Student: Which surface of this Dactylosporangium glyoxalase does the antibody Fv cover?

The target: MTRTIAPSFEGVHHVAFTVRDLDKSIEWYRKVFQGDVVEGKLAHYGREWSGYAELVVEPRTGLTIGLHHNNANQGEEMDETRTGLDHISLKVDGRQGLQAWADWLDSLGIAHSGIQSMKEPFTFSTVVFRDIDNNQLEVIAVDV

The starting Fv: VH: QVQLQQPGAELVKPGASVKLSCKASGYISEFSFIHWVKQRPGHGLEWIGEINLESGKTNYNEKIQKKATLTADKSSSTAFMQLSSLTSEDSAVYYCARSIKSAGFDVWGAGTTVTVSS VL: DILLTQSPAILSVSPGERVSFSCRASQSVDDKLHWYQQRTNGSPRLLIKYASMLVSGIPSRFSGSGSGTDFTLSINSVESEDIANYYCQQYYSGTVTFGSGTKLEIK

A model of the two together, with the target as the first chain:
Amino acid sequence: MTRTIAPSFEGVHHVAFTVRDLDKSIEWYRKVFQGDVVEGKLAHYGREWSGYAELVVEPRTGLTIGLHHNNANQGEEMDETRTGLDHISLKVDGRQGLQAWADWLDSLGIAHSGIQSMKEPFTFSTVVFRDIDNNQLEVIAVDV
Amino acid sequence: QVQLQQPGAELVKPGASVKLSCKASGYISEFSFIHWVKQRPGHGLEWIGEINLESGKTNYNEKIQKKATLTADKSSSTAFMQLSSLTSEDSAVYYCARSIKSAGFDVWGAGTTVTVSS
Amino acid sequence: DILLTQSPAILSVSPGERVSFSCRASQSVDDKLHWYQQRTNGSPRLLIKYASMLVSGIPSRFSGSGSGTDFTLSINSVESEDIANYYCQQYYSGTVTFGSGTKLEIK
């Protein structure tokens, strides 16, 4: 079959991180996102020797976060100055959504940027924070 | 965001069967189950069983006499429960609810009131 | 099978008082114990999941504690809107059981 238009897809199914301590990361993501843990470990298909993963699902949105134990991991923190994933950004409802996230992170004792507002290249505001492996997480509201 | 829609009432005769529906709108993950819960007037909550909408996999409460058969239609995001050989003991409100395994039931339908007339 | 025993069957308190609901499992369910509120003519509503995790949208006066076999739901200052039945529920190892419930009444 010859195609002239890229095939469709239906959005992001999940985001995954290799983590240093799987049990601690599961607990962190459960608390921060009030997520549910999918029972069972998922093998690394075709590379079962390399480790396994567990999934945390945020039940209201369906956001699924994979947390991977990898036997080759050297125990270093995430460093966005290296080639790879810089951050993930999650859309929230307006400035009140941002304030709710800032308050929530405060209640968990998680350091964050506070609400930061920009007008270029377009109007938006964010709150940035880090997980226990230093992966950068962001919530964003556009036009505020 | 996620809602479970159930019809409000069903009136049936003793010995007959009824098929109850639970239509999901919004996001339902492939890890989620639709649960069915019976509540007789003045009584507590009794779990009947669960079904995965994606796979059709079911688990039933083995402590009670099996009255229910759970099915699903993935294309319409609808779970069904058929109750058979109805008696007055089957008159109850039947709720559907959602969770993944071991998690809380975070979304509930409004319930269907089944009345088995004598 | 895992039995959940809720006590007492009825709690009667004055507005503003602290109240606690007890749920005991016949065997360990780890943290797979969840709490629900059901008002008259309403559907159950999830309050607390995994024994102690407050669900989004539930007032902060609700809290949960415990693990294994002994669990407690608490309301630190009861309001009239809290008149309801309260159920614990285990979902351990693929099976589900509800407790018999505790009715909260306001004097």
């Amino acid at each position: 079959m010859t195609r002239t238009i890229a095939p469709s897809f239906e959005g992001v199914h999940h985001v995954a991180f290799t983590v240093r301590d799987l049990d601690k990361s599961i607990e962190w993501y459960r608390k921060v996102f009030q997520g549910d843990v999918v029972e069972g470990k998922l093998a690394h298909y075709g590379r079962e020797w390399s480790g396994y993963a567990e999934l945390v699902v945020e039940p209201r949105t369906g956001l699924t976060i994979g947390l991977h134990h990898n036997n080759a991991n050297q125990g270093e923190e995430m460093d966005e100055t290296r080639t790879g994933l810089d951050h993930i950004s999650l859309k929230v409802d307006g400035r009140q959504g941002l304030q709710a996230w800032a308050d929530w992170l405060d209640s968990l004792g998680i350091a964050h940027s506070g609400i930061q507002s920009m007008k270029e290249p377009f109007t938006f505001s964010t709150v940035v924070f880090r997980d226990i492996d230093n992966n950068q997480l962001e919530v964003i509201a556009v036009d505020v | 965001q996620v809602q479970l829609q159930q019809p409000g009432a069903e009136l049936v005769k003793p010995g007959a069967s009824v098929k109850l529906s639970c239509k999901a709108s919004g996001y339902i993950s492939e890890f989620s189950f639709i649960h069915w819960v019976k509540q007789r007037p003045g009584h507590g909550l009794e779990w009947i069983g669960e079904i995965n909408l994606e796979s059709g996999k079911t688990n039933y409460n083995e402590k009670i006499q099996k009255k229910a058969t759970l099915t699903a239609d993935k294309s319409s995001s609808t779970a069904f429960m058929q109750l058979s050989s109805l008696t007055s003991e089957d008159s109850a409100v039947y709720y559907c609810a959602r969770s993944i395994k071991s998690a809380g039931f975070d979304v509930w339908g409004a319930g269907t009131t089944v009345t088995v007339s004598s | 099978d895992i039995l959940l025993t809720q006590s007492p069957a009825i709690l009667s308190v004055s507005p503003g008082e602290r109240v606690s609901f007890s749920c005991r499992a016949s065997q360990s369910v780890d943290d797979k114990l969840h709490w629900y509120q059901q008002r008259t003519n309403g559907s159950p509503r999830l309050l607390i999941k995994y024994a102690s995790m407050l669900v989004s949208g539930i007032p902060s006066r609700f809290s949960g504690s415990g693990s294994g076999t002994d669990f407690t739901l608490s309301i630190n200052s009861v309001e009239s809107e809290d008149i309801a039945n309260y159920y614990c529920q285990q979902y351990y190892s693929g099976t589900v059981t509800f407790g018999s419930g505790t009715k909260l009444e306001i004097k």

Tutor: A patch of strands, loops and one helix, including His13, Arg30, Gln34 to Glu39, and Leu55 to Gly62. Antibody residues carry VH or VL, numbered sequentially along each chain; the others are the target's. Nothing here has been made or assayed, so structures and binding effects alike are predictions.

Student: What comes of valine in place of VH Ile100, threonine for VH Ser102, tyrosine for VH Asp106 and asparagine for VL Ser56?

Tutor: Together they are expected to hurt. The original residues touch Asp36, Val38, Glu39, Gln34 and Arg60, but the mutant has no reliable pose to show what changes.

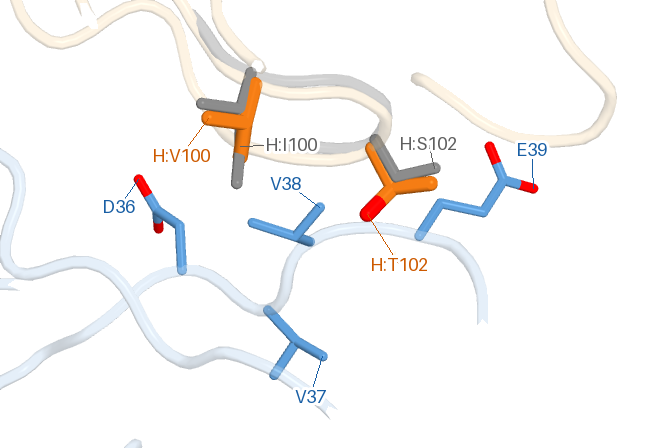
VH Ile100 to valine and VH Ser102 to threonine near Asp36, Val38 and Glu39, with old side chains gray, new ones orange and target residues blue. Dashes in these pictures mark polar contacts in a single prediction; the text follows the consensus of the predictions, so the two can differ.

Student: And serine in place of VH Lys101?

Tutor: That is expected to help, and becomes the running best. Lysine rests against Glu39 without a salt bridge. Serine lies against Val38 and hydrogen-bonds to the Glu39 backbone, suggesting that a short polar side chain fits better in this part of CDR-H3.

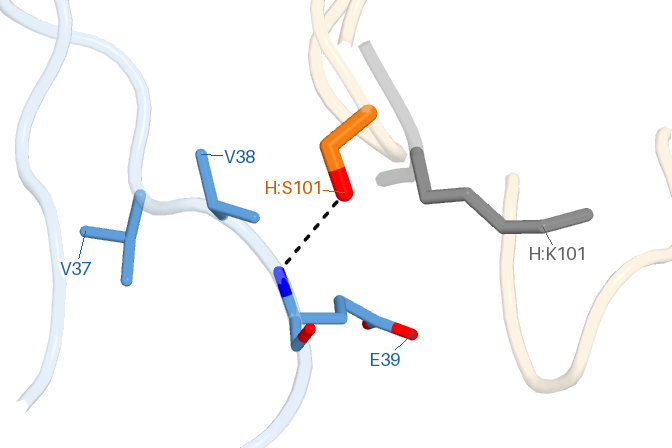
VH Lys101 to serine beside Val38 and Glu39.

Student: How about valine in place of VH Ile100, glutamate for VH Asp106, tyrosine for VL Leu54 and leucine for VL Ser56?

Tutor: This mutant is expected to hurt badly. The old residues pack against Asp36 and Val57 and hydrogen-bond to Gln34 and Arg60. No dependable pose emerges, leaving the cause unclear.

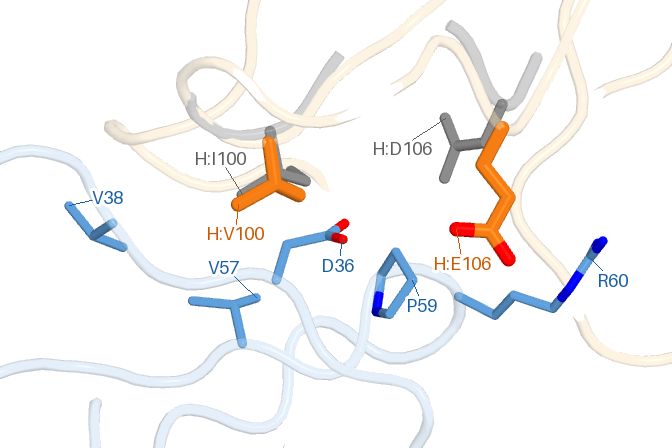
VH Ile100 to valine and VH Asp106 to glutamate near Asp36, Val57 and Pro59.

Student: Suppose we put glycine in place of both VH Ser102 and VL Asp31?

Tutor: Little difference is expected, and the running best stands. The former's hydrogen bond to Glu39 and the latter's salt bridge to Arg30 disappear. VH Ser101 shifts its hydrogen bonding at Glu39 and VH Ile100 regains Val38, which may compensate.

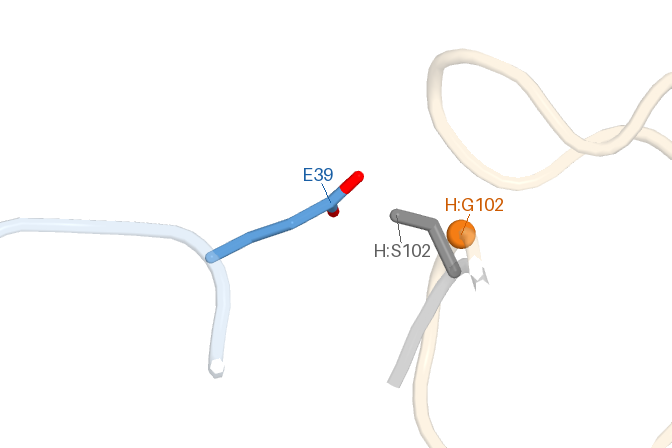
VH Ser102 to glycine beside Glu39.

Student: What about leucine in place of VH Tyr27, with phenylalanine for VL Ser56?

Tutor: The pair is expected to help, and is carried forward. VH Leu27 gives up tyrosine's contacts with Val57, Thr61 and Gly62. VL Phe56 trades hydrogen bonds to Gln34 and Arg60 for packing against Arg60. Aromatic rings pair well with arginine, a plausible explanation, though neither mutation is isolated.

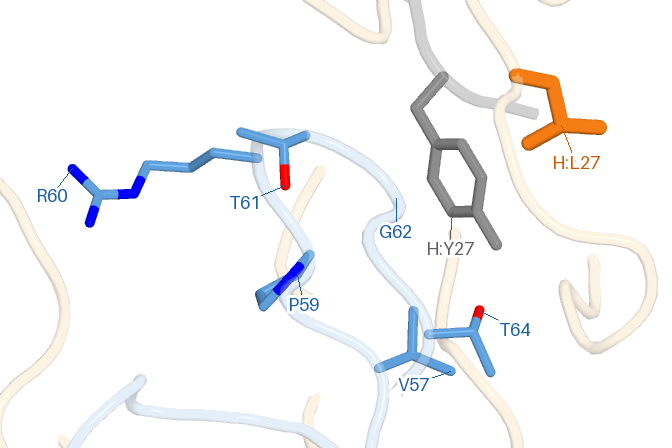
VH Tyr27 to leucine near Val57, Thr61 and Gly62.

Student: And arginine in place of VH Ser102, phenylalanine for VH Asp106, aspartate for VL Tyr50 and leucine for VL Phe56?

Tutor: They are expected to hurt. VH Arg102 forms a salt bridge with Glu39, and VH Phe106 reaches Pro59. VL Asp50 pairs with Arg30, but VL Asp31 loses that partner, and the new charge sits near Asp36. That repulsion, or the lost rings at VL 50 and 56, may outweigh the gains.

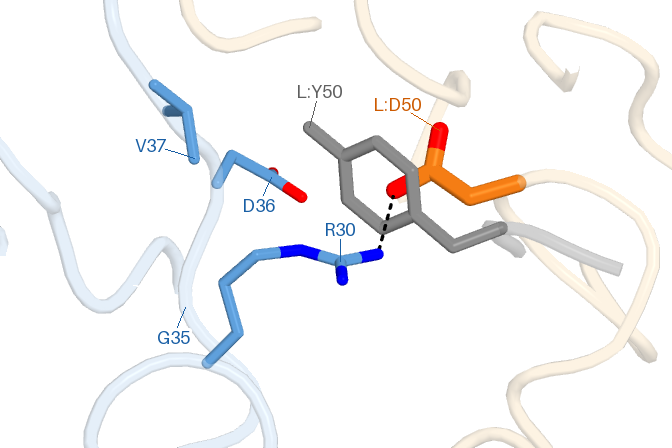
VL Tyr50 to aspartate near Arg30, Asp36 and Val37.

Student: What does threonine in place of VH Glu30 do?

Tutor: It is expected to be about neutral, and the running best is unchanged. Both residues hydrogen-bond to His13, so the charge seems unnecessary.

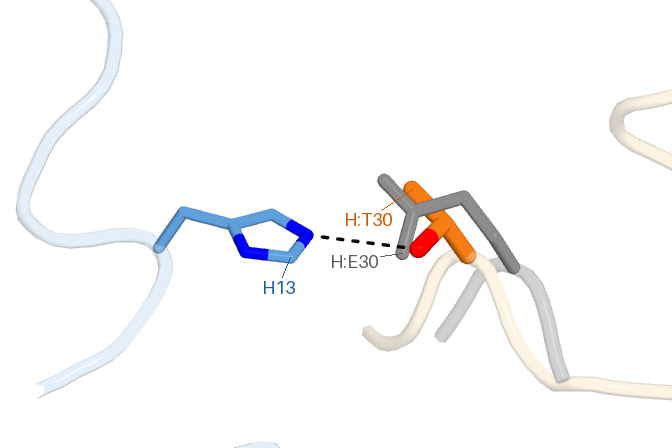
VH Glu30 to threonine beside His13.

Student: Asparagine in place of VH Ser101?

Tutor: Expect it to hurt. Asparagine still touches Val38 but loses the hydrogen bond to the Glu39 backbone. Its larger amide probably cannot sit where serine's hydroxyl does.

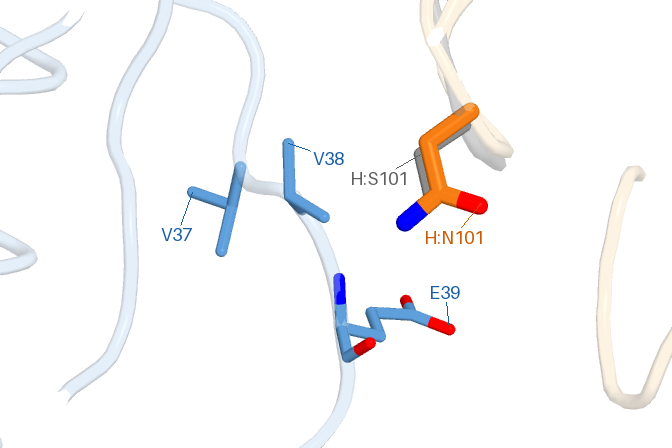
VH Ser101 to asparagine beside Val38 and Glu39.

Student: What about threonine in place of both VH Glu30 and VH Ser102, glycine for VH Ala103 and tryptophan for VL Tyr50?

Tutor: This combination is expected to help, and becomes the running best. VL Trp50 keeps the packing on Arg30 and exchanges a hydrogen bond to the Val37 backbone for packing and hydrogen bonding with Asp36. VH Gly103 largely withdraws from Asp36, perhaps making room. VH Thr30 keeps its bond to His13, while VH Thr102 touches Glu39 without one. The indole may drive the gain, but the credit belongs to the group.

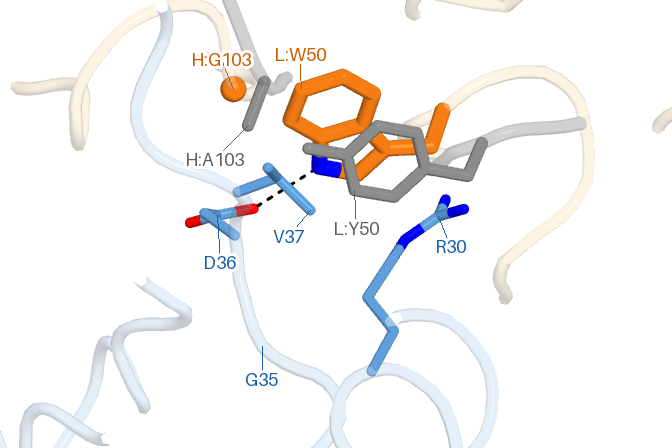
VL Tyr50 to tryptophan and VH Ala103 to glycine near Arg30 and Asp36.

Student: And lysine in place of VL Trp50?

Tutor: That is expected to hurt severely. Lysine loses Asp36 and only grazes Arg30, whose salt bridge with VL Asp31 also goes. A broad ring seems to suit these oppositely charged neighbours better than a charge that repels one of them.

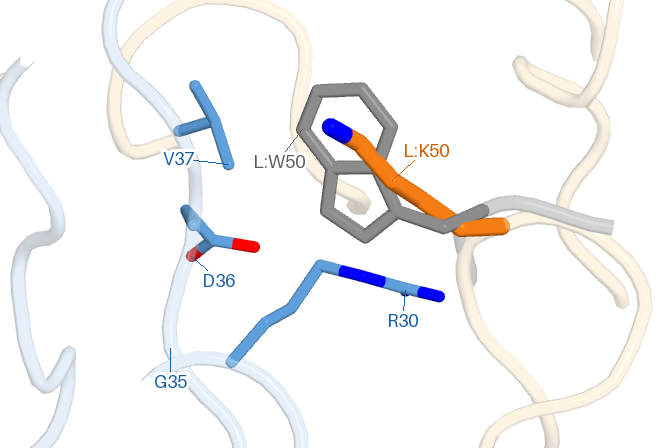
VL Trp50 to lysine near Arg30 and Asp36.

Student: How does histidine in place of VL Lys49 fare?

Tutor: It is expected to hurt a great deal. This framework lysine makes a salt bridge with Asp36 and a hydrogen bond to the Gln34 backbone. Histidine, shorter and mostly uncharged, manages only a hydrogen bond to Asp36, so reach and charge probably both matter.

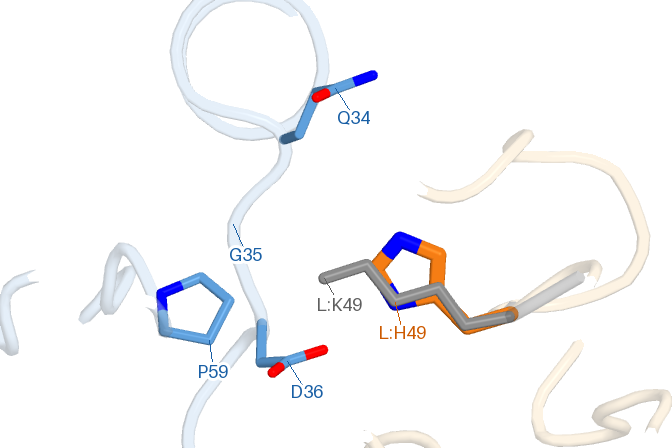
VL Lys49 to histidine near Gln34 and Asp36.

Student: Tryptophan in place of VH Phe31, with leucine for VL Phe56?

Tutor: The two are expected to hurt. VH Trp31 keeps Val38 and Leu55 and adds Val57, but loses His13. VL Leu56 still meets Arg60, without an aromatic face. Either could be responsible.

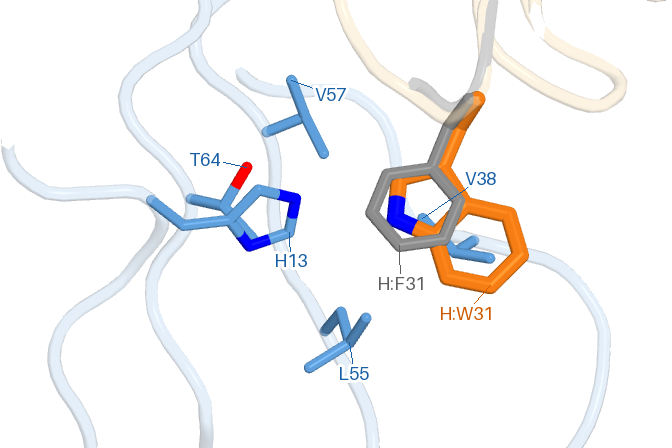
VH Phe31 to tryptophan near His13, Val38, Leu55 and Val57.

Student: Within VL, what about arginine in place of Lys49, leucine for Met53, glutamine for Phe56 and histidine for Gly94?

Tutor: They are expected to hurt greatly. VL Arg49 preserves lysine's bonds and adds one to the Gly35 backbone, while VL His94 just brushes Glu39. VL Leu53 loses most of methionine's packing against Arg30 and Gln34, and VL Gln56 swaps packing on Arg60 for a hydrogen bond. The lost packing may be the cost.

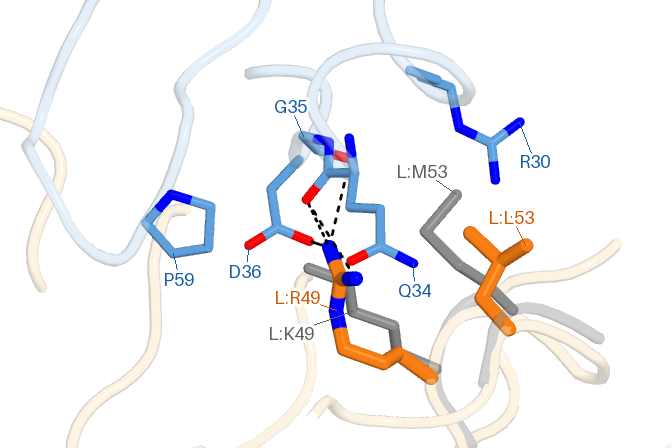
VL Lys49 to arginine and VL Met53 to leucine near Arg30, Gln34 and Asp36.

Student: And valine in place of VH Arg98?

Tutor: It is expected to hurt. Valine cannot make arginine's hydrogen bond to the Pro59 backbone, and VL Phe56 slips off Arg60. New contacts from VH Val2 and VH Asp106 around Pro59 and Arg60 apparently do not make up for this.

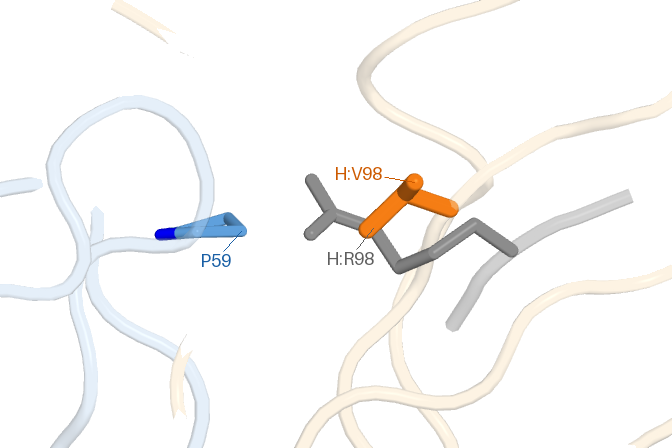
VH Arg98 to valine near Pro59.

Student: What of threonine in place of VH Ile100, with arginine for VL Lys32?

Tutor: This mutant is expected to hurt. VL Arg32 turns a glancing contact with Glu39 into a salt bridge, but VH Thr100 loses Pro59 while keeping Asp36 and Val57. That spot may prefer a larger, nonpolar side chain.

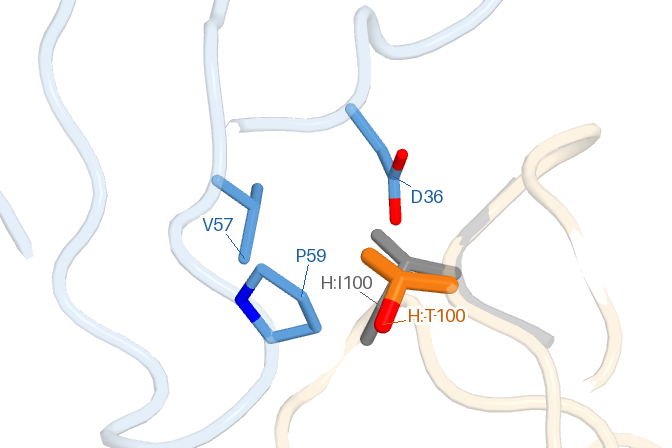
VH Ile100 to threonine near Asp36, Val57 and Pro59.

Student: Glycine in place of VH Ser29, isoleucine for VH Phe31, asparagine for VL Asp31 and methionine for VL Gly94?

Tutor: Expect these to hurt substantially. They remove the ring lying against His13, Val38 and Leu55 and the charge paired with Arg30. With no trustworthy pose for the mutant, the contacts cannot settle why.

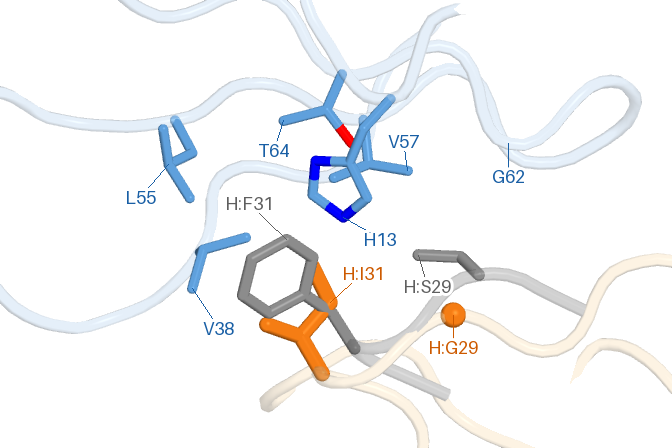
VH Phe31 to isoleucine and VH Ser29 to glycine near His13, Val38, Leu55 and Val57.

Student: And valine in place of VL Phe56, with leucine for VL Gly94?

Tutor: The pair is expected to hurt. VL Val56 still touches Arg60, and neither residue at VL 94 holds a target contact. The contacts explain little, though valine offers arginine less surface than a ring does.

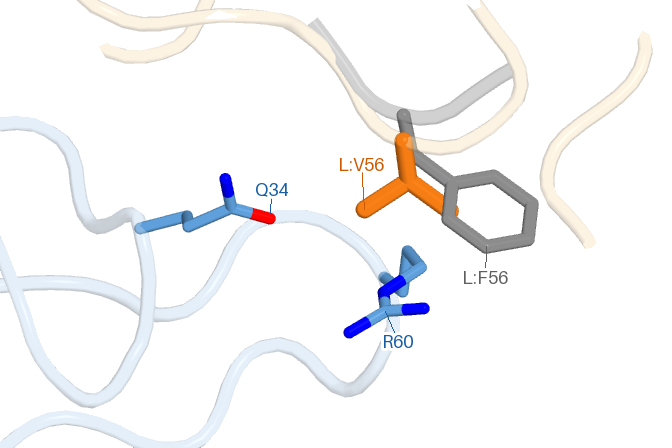
VL Phe56 to valine near Gln34 and Arg60.

Student: Which design comes out best overall?

Tutor: The one with VH Leu27, Thr30, Ser101, Thr102 and Gly103, plus VL Trp50 and Phe56. It is predicted to bind far better than the starting Fv, with a confidently modelled interface.

Its sequence: VH: QVQLQQPGAELVKPGASVKLSCKASGLISTFSFIHWVKQRPGHGLEWIGEINLESGKTNYNEKIQKKATLTADKSSSTAFMQLSSLTSEDSAVYYCARSISTGGFDVWGAGTTVTVSS VL: DILLTQSPAILSVSPGERVSFSCRASQSVDDKLHWYQQRTNGSPRLLIKWASMLVFGIPSRFSGSGSGTDFTLSINSVESEDIANYYCQQYYSGTVTFGSGTKLEIK

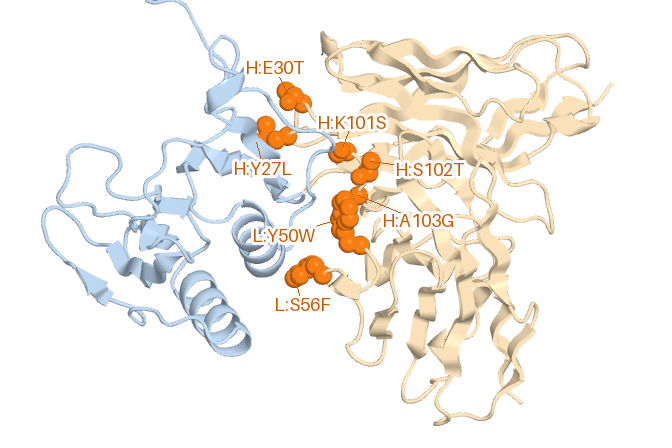
The final complex, with the target pale blue, the binder pale orange and side chains that differ from the start as orange spheres.

Student: So what does this target want from a binder?

Tutor: The predictions favor lysine at VL 49 for Asp36 and the Gln34 backbone, tryptophan at VL 50 across Arg30 and Asp36, a small hydroxyl at VH 101 for the Glu39 backbone, and arginine at VH 98 for the Pro59 backbone. Less certainly, since these only change in groups, they favor phenylalanine at VL 56 against Arg60 and nonpolar packing from VH Phe31, VH Ile100 and VL Met53. At VH 30, either glutamate or threonine serves His13.

They argue against histidine at VL 49, a charge at VL 50, longer side chains at VH 101, and giving up packing to gain a salt bridge.